The binder covers a patch of helix and adjoining loop on a bacterial dihydroneopterin aldolase/epimerase domain-containing protein, where nonpolar side chains lie among charged and polar ones. All structures and outcomes here are a computer model's predictions, not measurements.

Target sequence: MRILIEDLTFETILGILPHERTTPQRIRIDCAINYVYSDEQFINYADVASEIVRIMNDARFELIETALNVLASALKERFPLIDGLDLSIRKPDILPYCTVGVQQNFSF

Starting binder, an 84-residue minibinder: MSKEEFKELLREMAERALRALEEMEERAEEAGDEEGLEAVRRRLDTLSIALRAFLNEADQAEDEASQESILEQQESIERSLLSQ

Computed backbone of the complex, before any changes:
């Protein structure tokens, strides 16, 4: 079974540049979750989205790859039924002519 | 560096950050700052999760470049957690 959380968009502190450390920027996160579905076991996608937003806001990450690794570990711990994650974080406003970001796949 | 030596380095770094956050926790408790206390406790949780992630990556690191990348990421998250 695969849950899709697409275009999760919010402002947060992310990046190493001096203005990034003090000025929230808009980011976009896409998350796809592989898990074993059963009648008795569910993953609440609203809870996953809330956890992503909470961690991003609390940690104030400098590096996107750090954010991806920490998010993946935290989501697996809170939602043990997850057996795979596809995560991406994009900074749509950092360059005037394109959106940039990093994506990684995780298997558990 | 050997994987075991590298993992011990990561643990030592996290322990220093842990002690710094624990001092912040004590000050929040003494001040009766409930919001500050909850924020520090969330940062403590994040540090634990991050260390676990980086120890797992350290087991899979095949060269010194991979170890350097992991170290940079851990230094970065620790700096962020302590500077809030």

The binder meets the target through its second and third helices. Each variant is built from and compared with the incumbent, the best design so far. Residues belong to the binder unless marked as the target's.

On helix 2, R42 forms a salt bridge with target D58 near the like-charged target R54, and A53 grazes target N69 and S73. On helix 3, L81 brushes target A59. What does R42K+A53V+L81K do?

Result: The variant is a much poorer predicted binder and is discarded. The model cannot place it reliably, so there are no new contacts to help apportion blame.

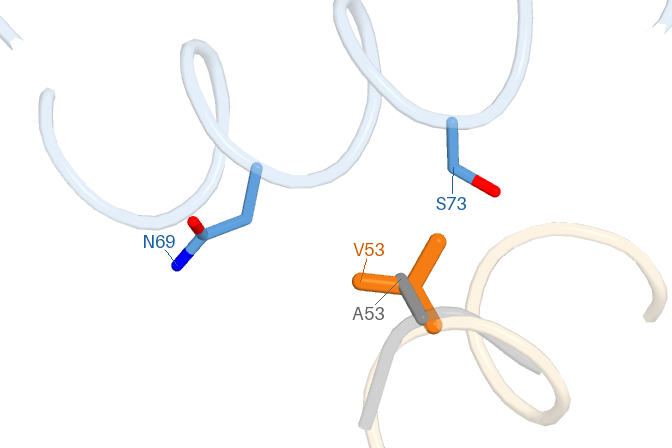
A53V overlaid on the earlier pose near target N69 and S73, with the old side chain gray, the new one orange and target residues blue. Throughout, dashed lines are the polar contacts of just the one model drawn; the description keeps to bonds found in a majority of the models.

A53 has only that glancing contact. On helix 3, E72 rests on target L63, while Q73 lies against target E65 and T66 and hydrogen-bonds to target N69 and the T66 backbone. How does A53V+E72R+Q73E fare?

Result: This is a much better predicted binder and becomes the incumbent. V53 sits against target N69 and V70. R72 pairs with target E62, whose salt bridge to R79 disappears, and E73 hydrogen-bonds to target T66 and the L63 backbone. Fuller packing and a positive charge beside that target glutamate may both contribute.

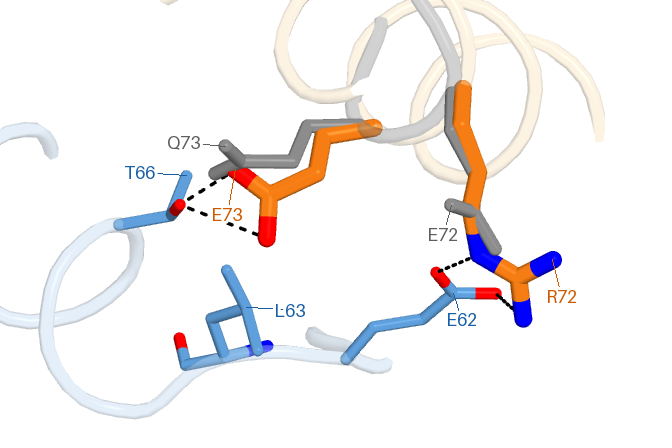
Q73E and E72R by target E62, L63 and T66, with the old binder overlaid on the new pose.

R42 now leans on target R54, hydrogen-bonds to its backbone and still pairs with target D58. F54, also on helix 2, covers target T66. What follows from R42E+F54L?

Result: A much poorer predicted binder emerges, with no dependable pose, and is dropped. Glutamate could be repelled by target D58, or leucine could cover too little surface; this variant cannot say which.

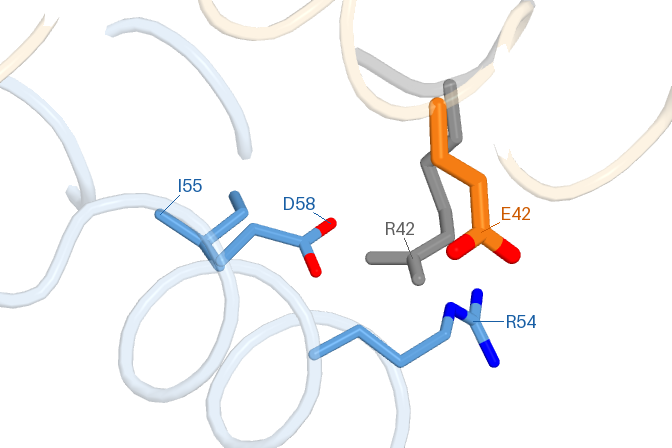
R42E overlaid on the earlier pose near target R54, I55 and D58.

R42 engages target R54 and D58, and E73 touches and hydrogen-bonds to target L63 and T66. What about R42K+E73S?

Result: The pair makes a better predicted binder, the new incumbent. K42 stays against target R54, with a backbone hydrogen bond, but lacks the D58 salt bridge. S73 only skims its target neighbors, and T46 gains a hydrogen bond to target R54. These contacts do not readily explain the gain. With R42K and A53V both accepted, L81K becomes the main suspect in the first variant.

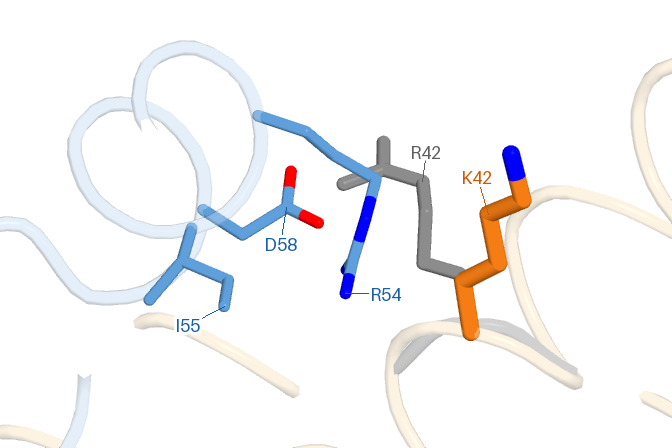
R42K beside target R54, I55 and D58.

Along helix 2, T46 hydrogen-bonds to target R54, A50 just reaches target V70, and V53 rests on target N69 and V70. Where does T46M+A50V+V53A lead?

Result: It gives a much poorer predicted binder and is set aside. The pose shifts: M46 lies across target I55, D58 and A59, V50 finds no steady partner, A53 retains only target V70, and K42 leaves target R54. Redistributing bulk along this face probably upsets how the helix sits.

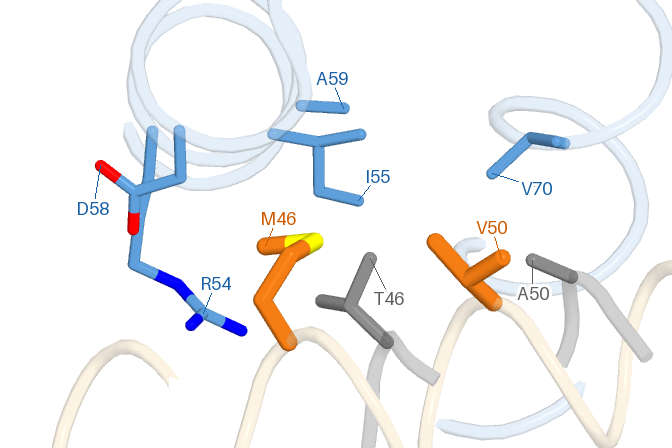
T46M and A50V with target R54, I55, D58, A59 and V70.

On helix 3, R72 pairs with target E62, and I77 nestles against target A59 and F61. How does R72K+I77L compare?

Result: The variant is a poorer predicted binder, so the incumbent stays. L77 keeps the same partners, but K72 hardly reaches target E62. The lost salt bridge is the likelier cause, since lysine is shorter than arginine and offers fewer hydrogen-bond donors.

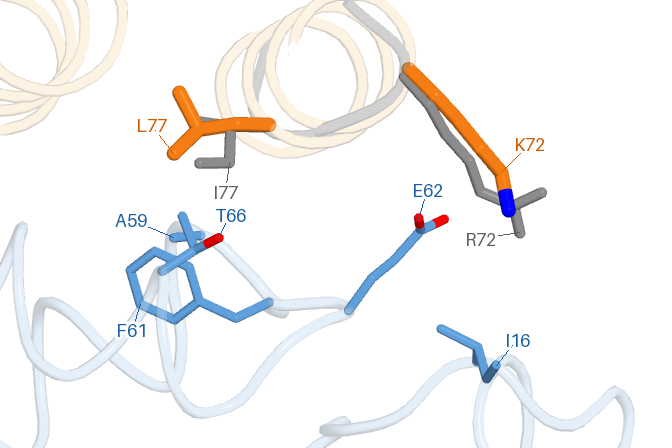
I77L and R72K with target I16, A59, F61, E62 and T66.

A50 grazes target V70, S69 on helix 3 grazes target L63, and I77 contacts target A59 and F61. What happens with A50Q+S69E+I77E?

Result: Rejected as a much poorer predicted binder, it has no trustworthy pose. All three changes put larger or charged polar groups near nonpolar surface. A carboxylate against target F61 looks especially costly, though it is not tested alone.

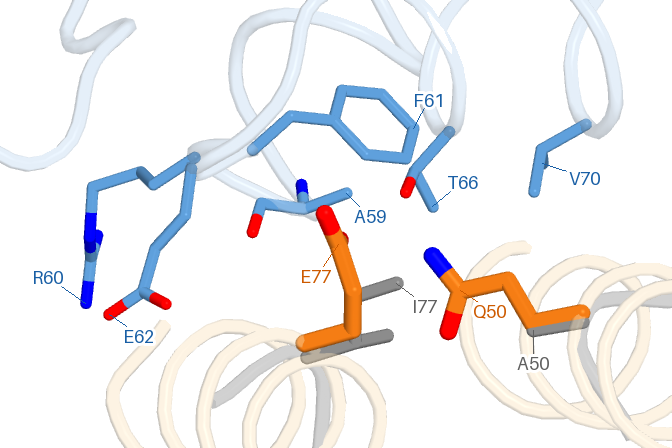
I77E and A50Q overlaid on the earlier pose near target A59, R60, F61, E62, T66 and V70.

K42 lies along target R54, R72 pairs with target E62, and L81 now rests on target D58. What is the effect of K42G+R72K+L81P?

Result: This too is a much poorer predicted binder, which the model cannot seat reliably, and it is dropped. Glycine and proline both tend to destabilize helices, which may compound a weaker contact at position 72.

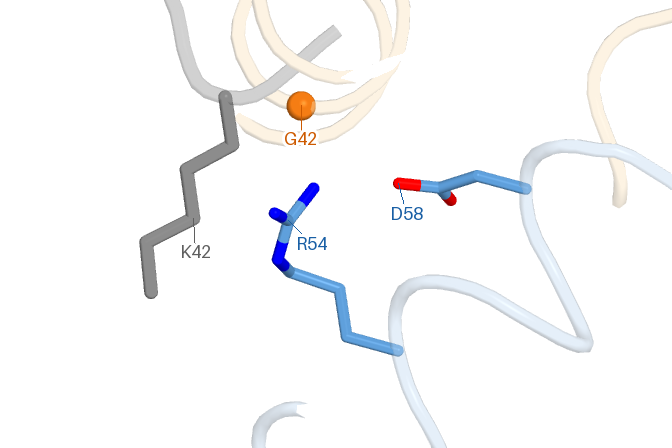
K42G near target R54 and D58.

I49 on helix 2 spans target S73, A74 and E77. S80 on helix 3 touches target A59 and R60 and hydrogen-bonds to the A59 backbone. How does I49N+S80D do?

Result: The outcome is a much poorer predicted binder of uncertain placement, and neither change is kept. Asparagine gives up a nonpolar contact, while aspartate may bring a negative charge too near the target's backbone carbonyls.

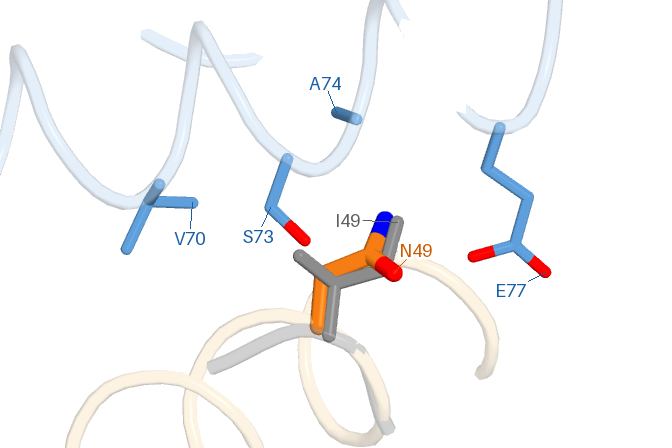
I49N overlaid on the earlier pose near target V70, S73, A74 and E77.

I49 covers that same stretch of target helix, and S83, near the binder's end, brushes target R60. What does I49M+S83G bring?

Result: It is a much poorer predicted binder and is discarded. M49 touches the same target residues and G83 loses only a marginal contact, so the contacts do not explain so large a drop. Greater flexibility at either position is one possibility.

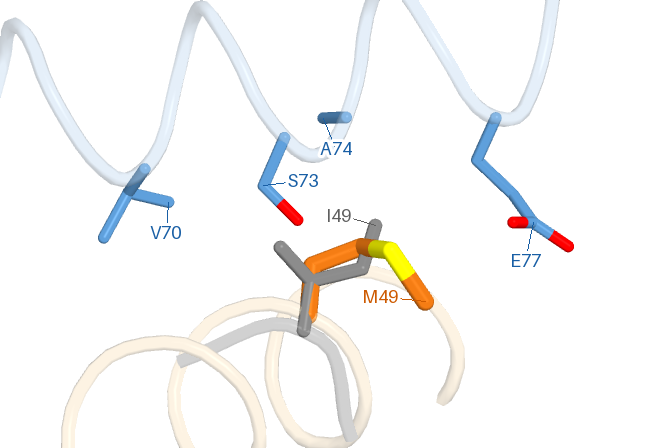
I49M with target V70, S73, A74 and E77.

S48 on helix 2 has no lasting target contact, while S80 sits against target A59 and R60, hydrogen-bonded to the former's backbone. What comes of S48R+S80A?

Result: A better predicted binder results and takes over as incumbent. A80 keeps the packing without the hydrogen bond, R48 stays clear of the target, and R52 gains a hydrogen bond to target S73. Both new residues favor helices more than serine does, so either may help by steadying the binder.

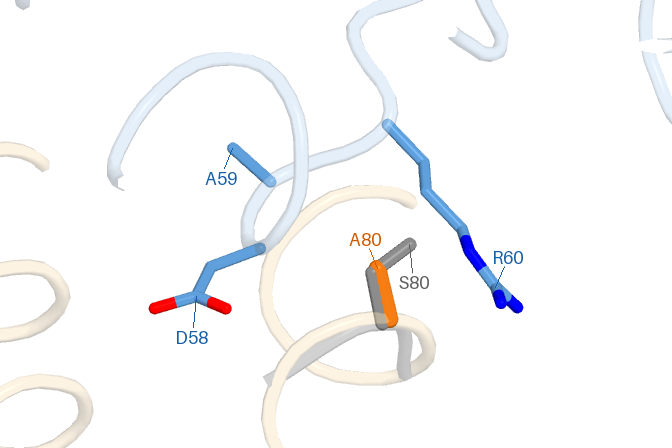
S80A beside target D58, A59 and R60.

K42 lies against target R54, R52 on helix 2 bonds to target S73 and E77, and F54 covers target T66. How does K42E+R52K+F54L turn out?

Result: The variant is a poorer predicted binder and is not kept. E42 gains a salt bridge with target R54. K52 still pairs with target E77 but loses the hydrogen bond to target S73, and L54 scarcely meets target T66. Those losses plausibly outweigh the new pairing.

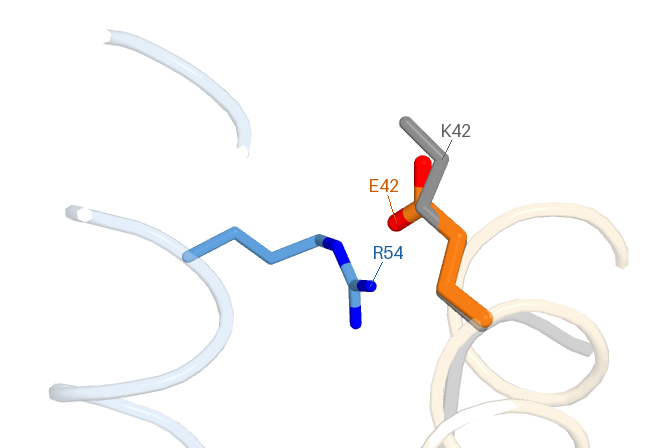
K42E beside target R54.

E57 on helix 2 hydrogen-bonds to target N69, and R72 pairs with target E62. What does E57N+R72F do?

Result: With no reliable pose, this much poorer predicted binder is dropped. Phenylalanine cannot form a salt bridge, and the shorter asparagine may fall short of target N69; either could matter.

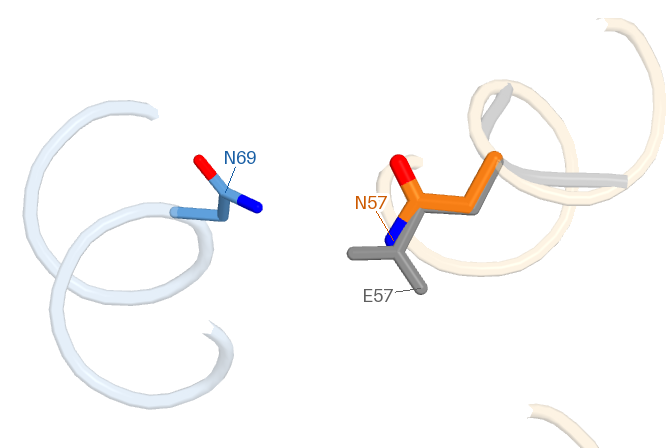
E57N overlaid on the earlier pose near target N69.

E29 on helix 1 makes no steady target contact, and K42 sits beside the like-charged target R54. What about E29R+K42E?

Result: It is a comparable predicted binder, and the incumbent remains. R29 stays out of contact, while E42 forms the salt bridge with target R54. That pairing seems to bring little, perhaps because exposed charges are already well solvated. The tie also points away from glutamate at 42 as the cause of the earlier losses.

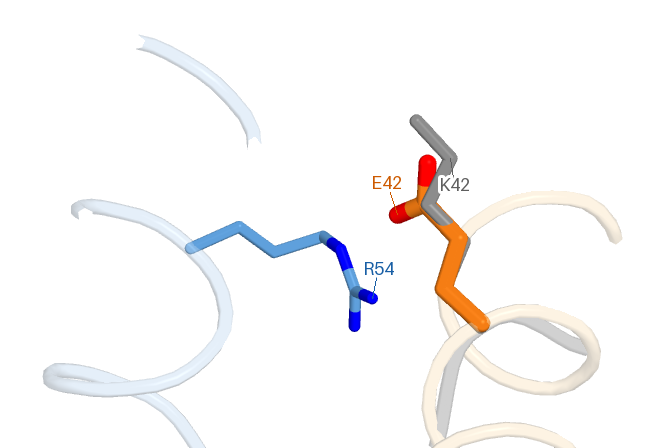
K42E with target R54.

L9 on helix 1 has no steady target partner, K42 touches target R54, and F54 lies on target T66. How does L9I+K42E+F54L fare?

Result: This one is a poorer predicted binder and is set aside. I9 makes no steady contact, E42 pairs with target R54, and L54 again only skims target T66. Every variant carrying F54L has lost, which suggests that the larger aromatic side chain matters, although it never changes alone.

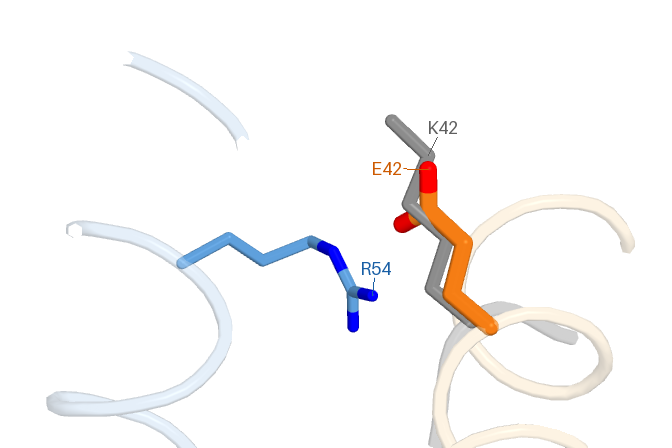
K42E next to target R54.

L37 on helix 2 has no lasting target contact, and the binder's S73 lightly touches target L63 and T66. What follows from L37A+S73E?

Result: As a predicted binder it is about level with the incumbent, which stays. A37 remains out of contact. E73 rests on both target residues and hydrogen-bonds to target T66, but E57 loses its bond to target N69. Position 73 appears to accept either serine or glutamate.

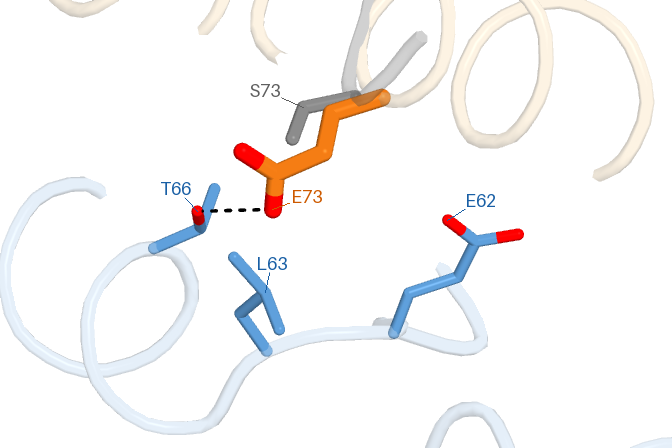
S73E near target E62, L63 and T66.

L37 makes no steady contact, while K42 lies along target R54 with a backbone hydrogen bond. What is the effect of L37A+K42H?

Result: Neither a better nor a poorer predicted binder, it leaves the incumbent in place. A37 again has no partner. H42 touches and hydrogen-bonds to target R54, while T46 loses its own bond there. Contact with that arginine seems achievable with side chains of quite different charge.

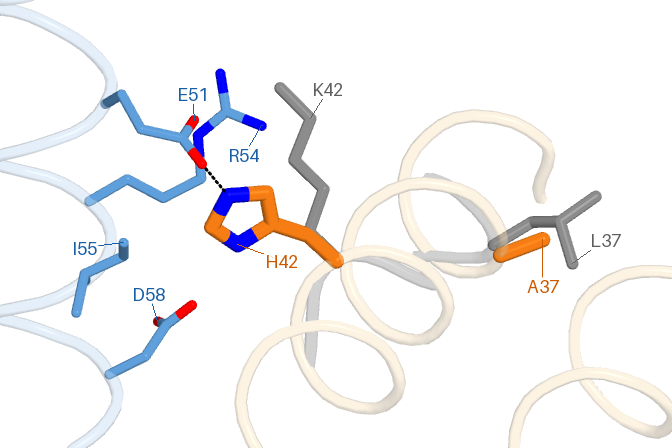
K42H and L37A, shown with target E51, R54, I55 and D58.

R72 pairs with target E62, and L81 rests on target D58. Where does R72N+L81F lead?

Result: It yields a poorer predicted binder and is discarded. F81 extends over target D58 and A59, but N72 hardly contacts target E62, and the hydrogen bonds from K42 to target R54 and from R52 to target S73 vanish. The missing salt bridge is a likely contributor, since every variant that replaces R72 has lost.

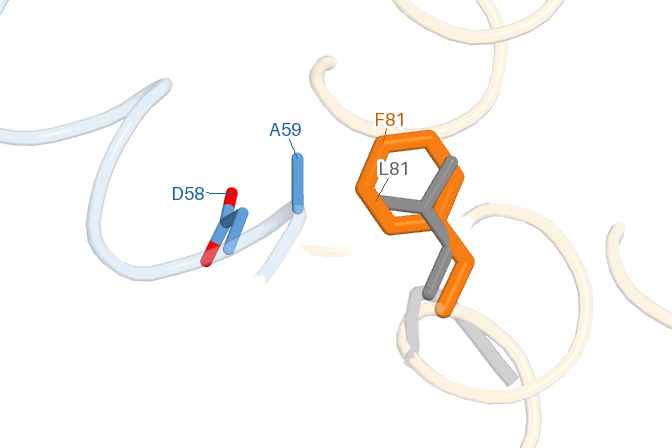
L81F beside target D58 and A59.

R52 hydrogen-bonds to target S73 and pairs with target E77, while the binder's own S73 skims target L63 and T66. How does R52Y+S73T compare?

Result: The variant is a much poorer predicted binder, lacks a dependable pose and is not kept. Tyrosine cannot replace the charge facing target E77, making it the likelier cause, though the branched threonine might also sit badly in helix 3.

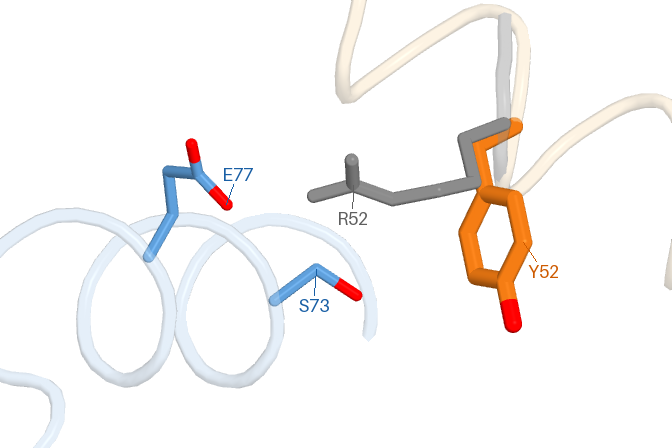
R52Y overlaid on the earlier pose near target S73 and E77.

The best design overall is the incumbent established by S48R+S80A. It differs from the start by R42K+S48R+A53V+E72R+Q73S+S80A and is a much better predicted binder, with a confidently modelled interface.

Final binder: MSKEEFKELLREMAERALRALEEMEERAEEAGDEEGLEAVRKRLDTLRIALRVFLNEADQAEDEASQESILRSQESIERALLSQ

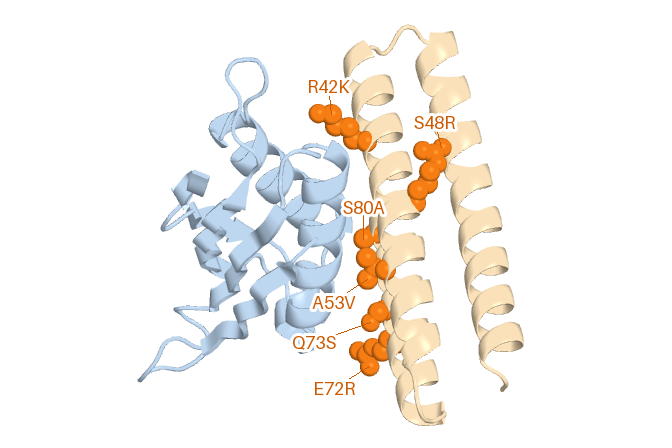
The whole final complex, with the target pale blue, the binder pale orange and side chains that differ from the start as orange spheres.

Because the changes come in groups, the preference at any one position is an inference. The predictions favor a nonpolar core: I49 against target S73, A74 and E77, V53 against target N69 and V70, an aromatic F54 over target T66, and I77 on target F61. A small A80 fits beside target A59 and R60, with L81 resting on target D58.

Around that core they favor arginine at 72 for target E62 and at 52 for target E77 and S73, with E57 reaching target N69 and T46 reaching target R54. There is more latitude at 42, where lysine, glutamate and histidine give similar predictions, and at 73, where serine and glutamate do. The predictions argue against charged or polar replacements in the core, shrinking F54, replacing either of those arginines even with lysine, redistributing bulk along helix 2, and putting glycine or proline in the contacting helices.